# Design review: a minibinder against alkyl hydroperoxide reductase

The target, alkyl hydroperoxide reductase from Betaproteobacteria: MLAASAFKGKPLLLNFWATWCPPCVEELPLIDNFFLQNKAKGWQVLALAVDQAAPVTRFLTQSPLSFSVALAGFPGVEVSKSLGNSSGALPFTVVFGSSGHVLHRKMGKLTADDLGVWVSLPV

The starting binder, 93 residues long: HVDAEELVRLLQRLARNPEKAERAKRYLRRVEEDESLSEMKRYVGWFLLQALINIRSMKNPSRLIEHIEEYKKDPEGERALRDIMRELEEIAQ

Predicted structure:
């Protein structure tokens, strides 16, 4: 896993999701708006799909996103657990600060309040 | 061969019974966590656990069916689905 090292110097929101996961899909527009509103401030977003390539490709064709998406597959479950997602459930979100340290975690669906609070705090 | 629609209906039935849902979740979690099992079977176990957790909030399970069909394209995936489905059927009885 290279997410933290690849994004040092700027805050990163890392999201674990799947196309068949309703709360995951429901929160994607919120994350997309967050990214568009905050990328000029240096915020980065990466979504790791714990899914299969064909369904993800079809989903993104129908519902494009402005931030980066990568396929993690089953290894993505273990990565999410190593970041504090003890249940392995989706969705799961981690925010890394500019130093590469974890600043925030959320198990379950994000809210606008979550994102509003996180962007207001030191990165 | 596993029928994806039948598996979805089984998950829906399990989810409606709190005791059976918890038993099914415990079983599926054990499958996902058992390092002696193949990566495919563990992945299917994890997937079905998440599906069971979320299925009551799904109005249209078409993406779930699509994902099950993707597993079936691999014979190891089909076998994993079949083996796990048999255990879930026992819990649902």
């Amino acid at each position: 896993m290279l997410a933290a090292s690849a994004f040092k110097g700027k805050p990163l929101l890392l999201n674990f999701w799947a196309t068949w996961c309703p709360p995951c899909v429901e929160e994607l527009p919120l994350i997309d708006n967050f990214f568009l509103q905050n990328k000029a401030k240096g915020w980065q977003v990466l979504a790791l799909a714990v899914d299969q390539a064909a369904p993800v490709t079809r989903f993104l064709t129908q519902s494009p996103l402005s931030f980066s998406v990568a396929l993690a597959g089953f290894p993505g479950v273990e990565v999410s657990k190593s970041l504090g997602n003890s249940s392995g459930a989706l969705p799961f979100t981690v925010v890394f600060g500019s130093s590469g340290h974890v600043l925030h975690r959320k198990m379950g669906k994000l809210t606008a309040d979550d994102l509003g609070v996180w962007v207001s705090l030191p990165v | 061969h596993v029928d994806a629609e039948e598996l979805v209906r089984l998950l829906q039935r399990l989810a409606r019974n709190p005791e059976k849902a918890e038993r099914a979740k415990r079983y599926l979690r054990r499958v996902e966590e058992d390092e002696s099992l193949s990566e495919m079977k563990r992945y299917v176990g994890w997937f079905l656990l998440q599906a069971l957790i979320n299925i009551r909030s799904m109005k249209n399970p078409s993406r779930l069916i699509e994902h099950i069909e993707e597993y079936k394209k691999d014979p190891e995936g089909e076998r994993a689905l079949r083996d796990i489905m048999r255990e879930l059927e026992e819990i649902a009885q």

On the target, Trp20, Val50, Phe74, Val77 and Leu90 form a hydrophobic patch. Around it lie Pro22 and Pro23, the polar loop residues Asp51 and Gln52, and the charged Glu26, Arg58, Glu78 and Lys81. The binder meets this site mainly through helices 3 and 4.

Every structure and effect on binding described here comes from computation, not experiment. Each variant is built on the best design so far, called the reference, and compared with it.

## 1. Y43F+N54H

By the model, this variant is more likely to bind than the starting design, and it becomes the reference. On helix 3, Phe43 gives up the tyrosine's hydrogen bond to the target's Asp51 backbone and rests against Val50 and Asp51, as well as Gly73 and Phe74. Binder residue 54 shifts from target Pro22 to Pro23. Better nonpolar packing may contribute, but neither mutation is tested alone.

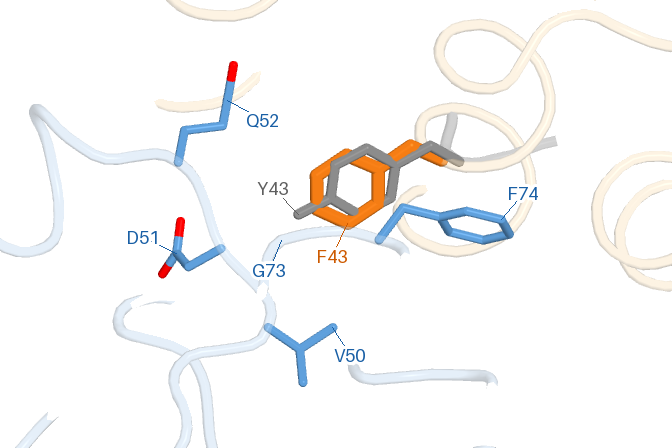
Y43F, with the old side chain gray, the new one orange, and target Val50, Asp51, Gln52, Gly73 and Phe74 blue. These views use one predicted model apiece and draw its polar contacts as dashes; the description keeps to bonds found in a majority of the models.

## 2. F43W

Tryptophan here makes binding less likely in the model, so Phe43 stays. The larger ring reaches target Gln52 but loses Val50, suggesting that it fits this hydrophobic spot less well than a phenyl ring.

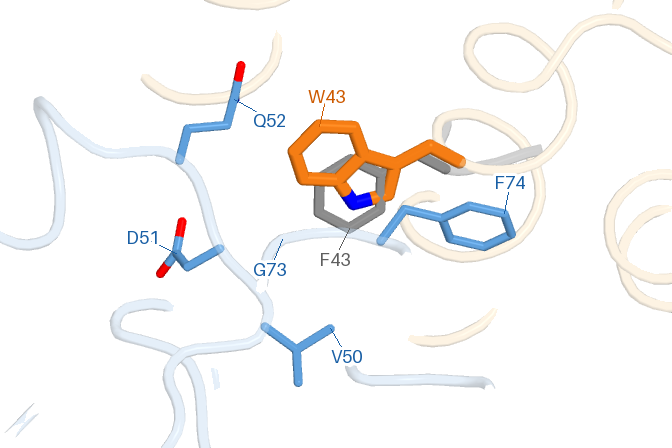
F43W beside target Val50, Asp51, Gln52 and Phe74.

## 3. L37K

The predicted likelihood of binding is about the same, and the reference stands. Neither side chain at this binder loop position holds a lasting contact with the target, which probably explains why a charge is tolerated.

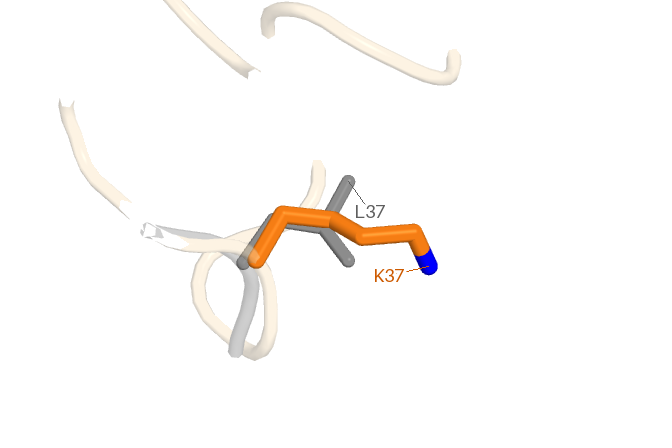
L37K, with no target residue near enough to draw.

## 4. Q50E

The model finds this variant about as likely to bind as the reference, and it is not kept. On helix 3, Glu50 retains the glutamine's contacts with target Trp20 and Ala89 and adds a hydrogen bond to the Leu90 backbone. The cost of stripping water from a carboxylate may offset that bond.

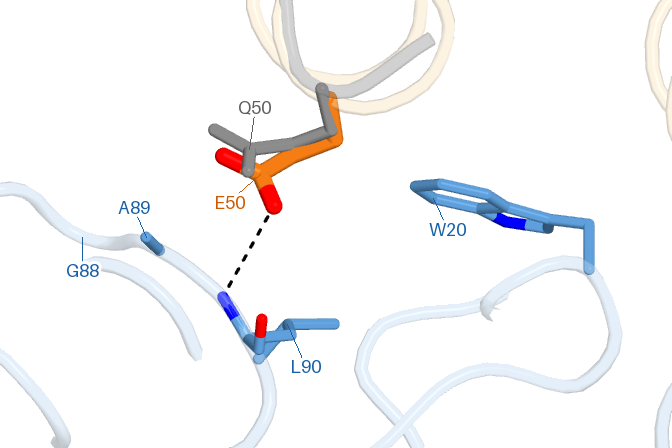
Q50E beside target Trp20, Ala89 and Leu90.

## 5. E32F

This variant is less likely to bind, by the model, and is set aside. Glu32, on helix 2, touches target Phe74 and forms a salt bridge with Lys81, though it lies near the like-charged Glu78. Phenylalanine trades those charge interactions for contact with target Val77. A bulky ring may be a poor match for this charged rim.

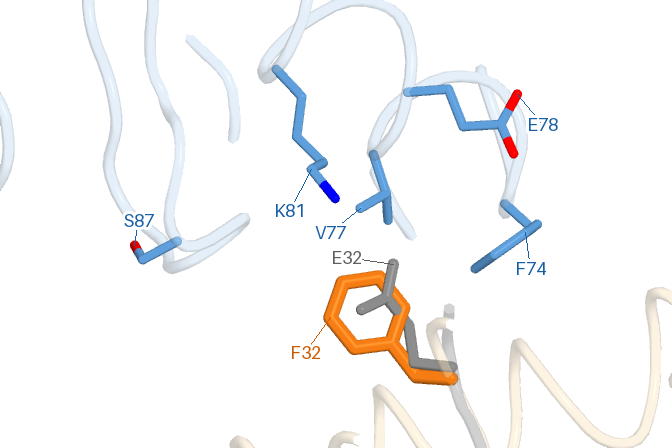
E32F near target Phe74, Val77, Glu78 and Lys81.

## 6. H54W+M58W+R63I+E70Y

Together these mutations leave predicted binding essentially unchanged, and none is carried forward. Binder Trp54 still meets target Pro23, while Trp58, in the following loop, gains a hydrogen bond to the target's Trp20 backbone. On helix 4, Ile63 loses a hydrogen bond to target Thr19, and Tyr70 loses the salt bridge to target Arg58. Gains and losses may cancel.

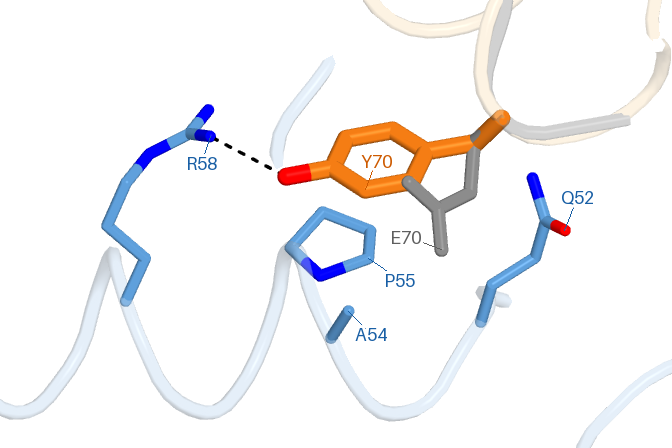
E70Y near target Gln52, Ala54, Pro55 and Arg58.

## 7. E35K+Q50E+S57R+Y71F

The model rates this combination more likely to bind, making it the new reference. Where Ser57 on helix 3 has no stable partner, arginine lies against target Pro23 and forms a salt bridge with Glu26. Binder Glu50 again bonds to the target's Leu90 backbone, Phe71 keeps the tyrosine's contact with target Gln52, and the loop residue Lys35 makes no lasting contact. Since Q50E alone is neutral, Arg57 is a plausible contributor, but its effect is not isolated.

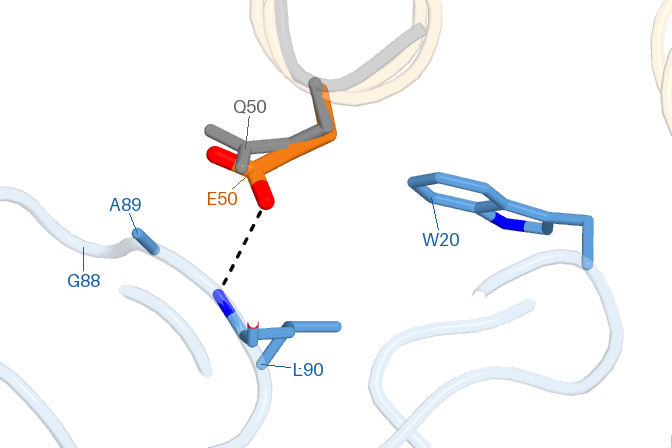
Q50E with target Trp20, Gly88, Ala89 and Leu90.

## 8. E32Q+F43N+A51V+H67F

Binding becomes far less likely, by the model, and the reference holds. Binder Asn43 keeps only target Phe74 among the ring's former partners. On helix 4, Phe67 cannot make the histidine's hydrogen bonds to target Thr19 and Asp51. Binder Gln32 loses the salt bridge to target Lys81, while Val51 presses closer to target Trp20. Lost packing at position 43 and crowding at 67 are both possible causes.

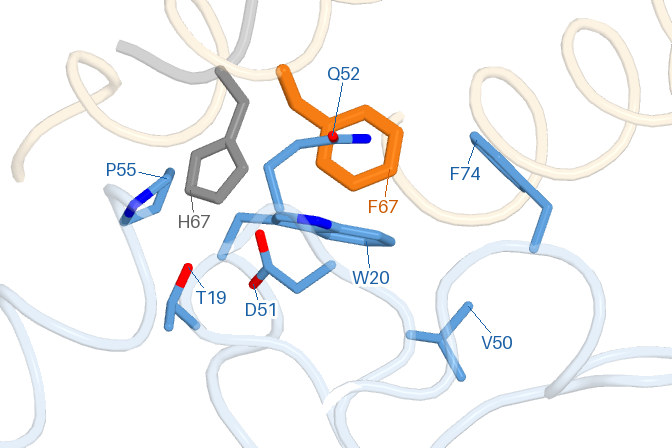
H67F among target Thr19, Trp20, Asp51, Gln52 and Phe74.

## 9. H67S

With serine here, the design is more likely to bind, by the model, and becomes the reference. Binder Ser67 keeps a backbone hydrogen bond to target Gln52 but gives up the bonds to Thr19 and Asp51 and the packing against Trp20 and Pro55. The contacts do not explain the gain. A small side chain may relieve crowding or avoid the cost of burying a polar ring.

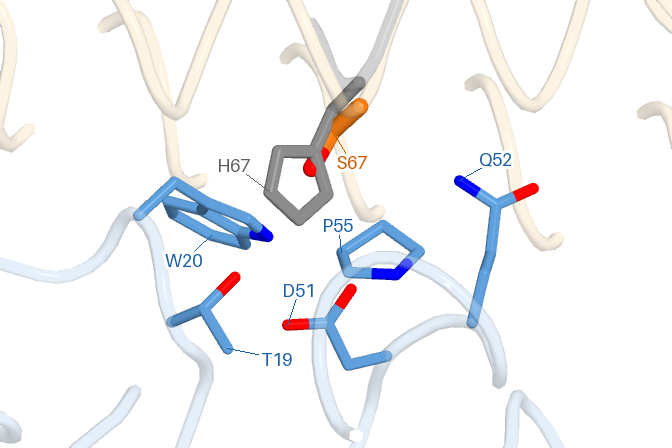
H67S beside target Thr19, Trp20, Asp51, Gln52 and Pro55.

## 10. F47P

The model makes this variant far less likely to bind, so Phe47 stays. Both residues touch target Trp20, but proline lacks the backbone amide hydrogen that a helix needs. It probably distorts helix 3, consistent with binder Glu39 losing target Phe74 and Arg42 losing its salt bridge to target Glu78.

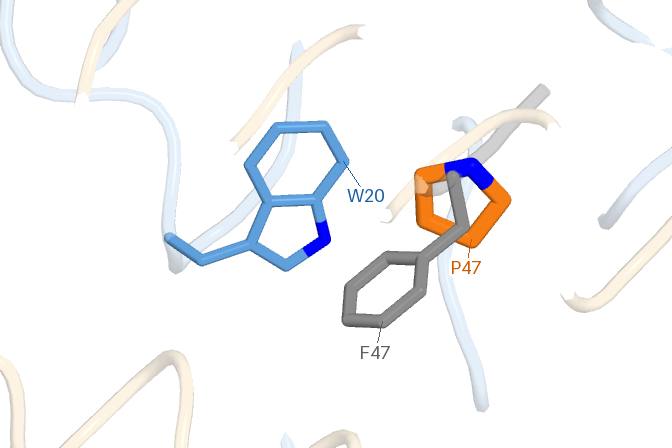
F47P next to target Trp20.

## 11. E50Q

Restoring glutamine leaves the design about as likely to bind in the model, and the reference keeps Glu50. The hydrogen bond to target Leu90 disappears while contact with Trp20 and Ala89 remains. As in variant 4, that bond appears to add little.

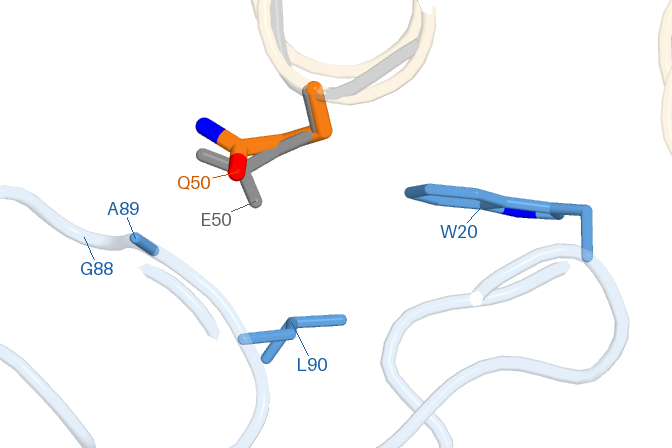
E50Q beside target Trp20, Ala89 and Leu90.

## 12. E50Q+R56P+R57Q+S67R

This set is far less likely to bind, by the model, and is dropped. Binder Gln57 loses target Pro23 and Glu26. Pro56 has no steady partner but may disrupt the end of helix 3. Binder Arg67 gains a salt bridge to target Asp51, yet puts bulk back where serine is favored. Only E50Q has been tested alone, with little effect, and the others cannot be separated.

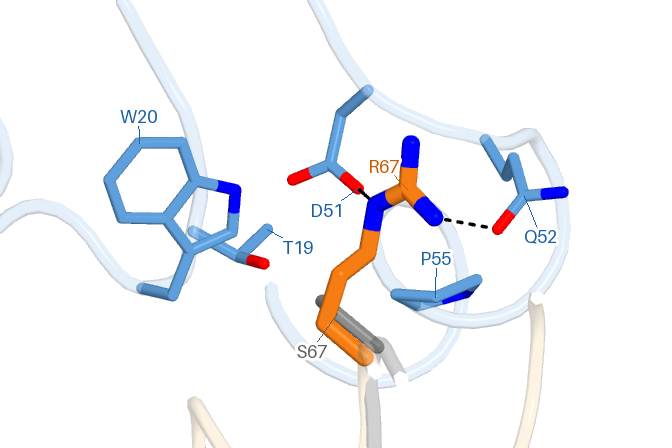
S67R among target Trp20, Asp51 and Gln52.

## 13. F43Y+F47Y

Adding these two hydroxyls makes binding less likely, by the model, so both phenylalanines remain. Binder Tyr43 bonds to the target's Asp51 backbone but loses Val50, and Tyr47 bonds to target Trp20 and Asp51. The new bonds may not repay the burial of polar groups. This agrees with variant 1, though neither variant isolates position 43.

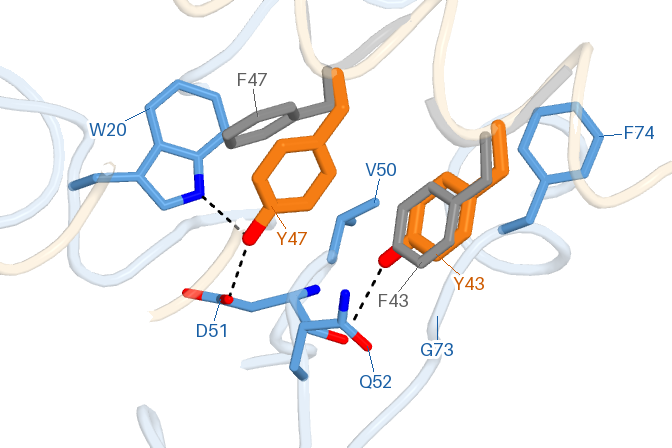
F43Y+F47Y with target Trp20, Val50, Asp51 and Phe74.

## 14. F47W+E50R

The modelled likelihood of binding falls sharply, and the reference is unchanged. Both new side chains keep their predecessors' contacts around target Trp20, but farther along helix 3, His54 loses target Cys21 and Arg57 loses target Pro23. The larger residues may push the helix out of place, and the charge reversal could also matter.

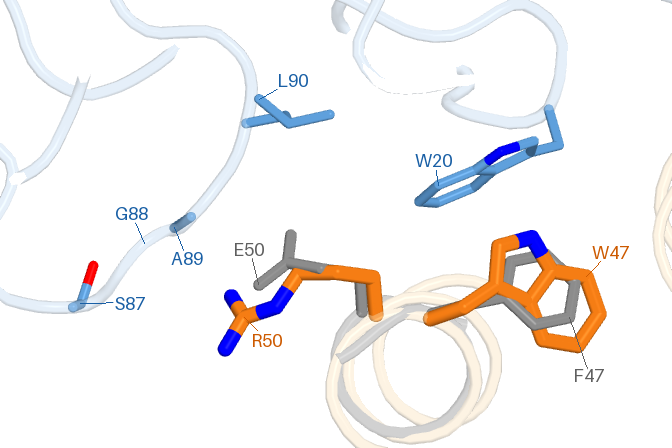
F47W+E50R near target Trp20, Ser87, Ala89 and Leu90.

## 15. W46V+S67I

By the model, this pair is far less likely to bind, and it is discarded. Trp46, on helix 3, spans target Trp20, Val50, Val77 and Leu90 and bonds to the Gly88 backbone, whereas valine reaches only Phe74 and Val77. Binder Ile67 touches target Trp20 and Pro55 but loses the bond to Gln52. Vacating the hydrophobic patch is a likely cause, although bulk at position 67 may share the blame.

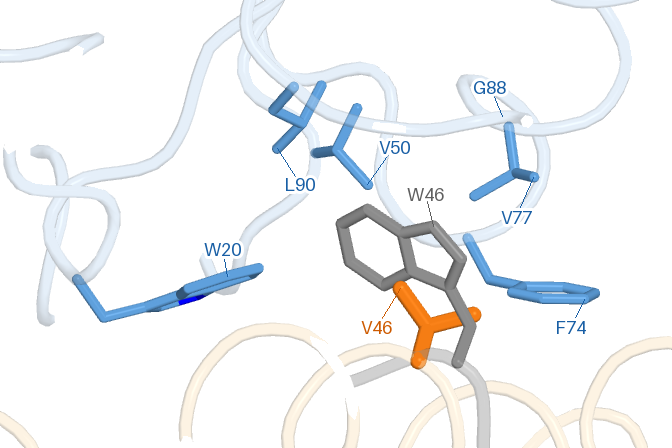
W46V among target Trp20, Val50, Phe74, Val77, Gly88 and Leu90.

## 16. R29K+E32A

The model sees little change in the likelihood of binding, and the reference stays. On helix 2, Lys29 loses the arginine's hydrogen bond to the target's Ser87 backbone, while Ala32 only grazes target Phe74 and cannot pair with Lys81. Binder Glu33 takes over that salt bridge, which may cushion the loss.

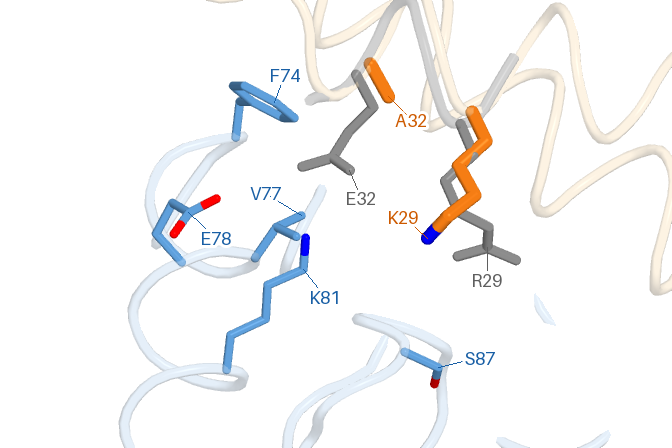
R29K+E32A near target Phe74, Lys81 and Ser87.

## 17. E39R+R63P+L64K+E70A

These mutations leave the design far less likely to bind, by the model, and are not kept. Binder Arg39 still touches target Phe74, Ala70 retains target Gln52 and Pro55, and Lys64 meets target Trp20. Binder Pro63 keeps target Trp20 but loses Thr19 and Phe59. Proline may unsettle helix 4, though the altered charges could also contribute.

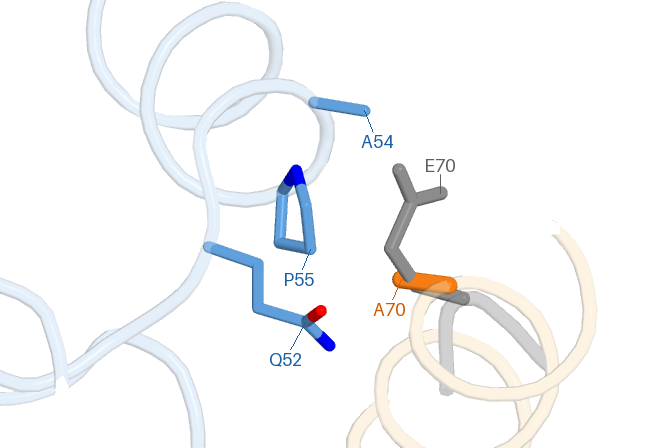
E70A beside target Gln52, Ala54 and Pro55.

## 18. E33M+E39P+R42D+L64E

This variant is far less likely to bind, by the model, and the reference stands. The binder cannot be placed reliably, so its new contacts are unknown. In the reference, Glu39 and Arg42 lie against target Phe74, Arg42 pairs with target Glu78, and binder Glu33 and Leu64 only skim the site. Proline may disturb helix 3, and Asp42 could repel target Glu78.

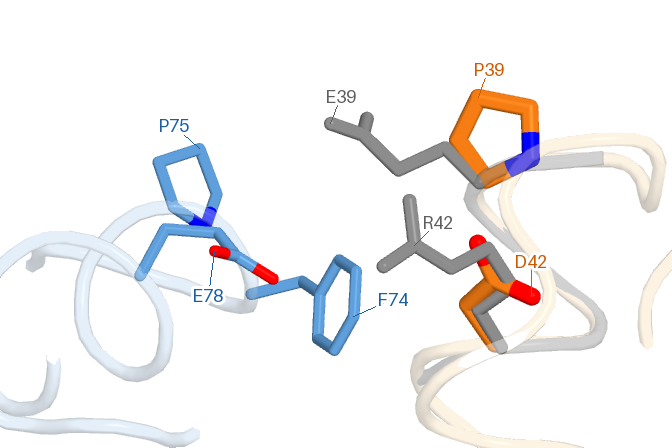
E39P+R42D, with the variant laid onto the reference pose, near target Phe74, Pro75 and Glu78.

## The final design

The best design overall is variant 9: HVDAEELVRLLQRLARNPEKAERAKRYLRRVEEDKSLSEMKRFVGWFLLEALIHIRRMKNPSRLIESIEEFKKDPEGERALRDIMRELEEIAQ

It carries E35K+Y43F+Q50E+N54H+S57R+H67S+Y71F. By the model, it is far more likely to bind than the starting design, and its interface is predicted with confidence.

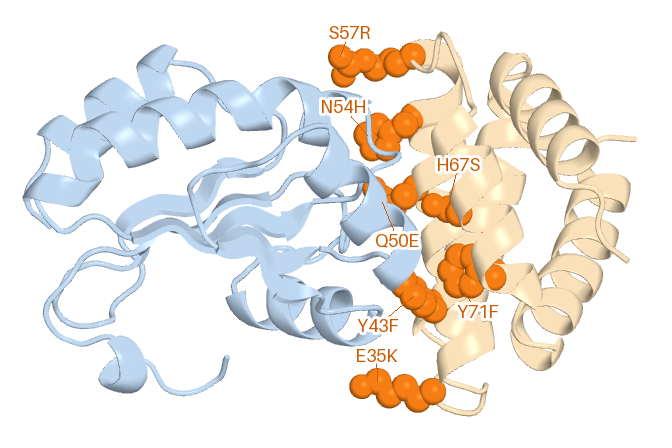
The final complex, with the target pale blue, the binder pale orange and side chains that differ from the start as orange spheres.

## What this target wants from a binder

The predictions favor an intact helix 3 that presents aromatic side chains to the hydrophobic patch. Binder Trp46 spans the patch and bonds to the target's Gly88 backbone, Phe47 lies against target Trp20, and Phe43 meets target Val50 and Phe74. Phenylalanine beats tryptophan at position 43 directly, while support for Trp46 comes from its contacts and a double mutation.

Around this core, the model prefers a small serine to histidine at binder position 67 and accepts either glutamate or glutamine at 50. Binder His54 and Arg57 cover the target's Pro22 and Pro23, with Arg57 also pairing with target Glu26, though neither is tested alone. Binder position 32 accepts glutamate or, alongside R29K, alanine, but fares worse with phenylalanine.

The predictions argue against prolines in the interface helices and, on the evidence of combined mutations, against paired tyrosines at 43 and 47, larger residues at 47 and 50, and an acid at 42 facing target Glu78. Extra hydrogen bonds do not reliably improve predicted binding here, and the fit of the side chains appears to matter more.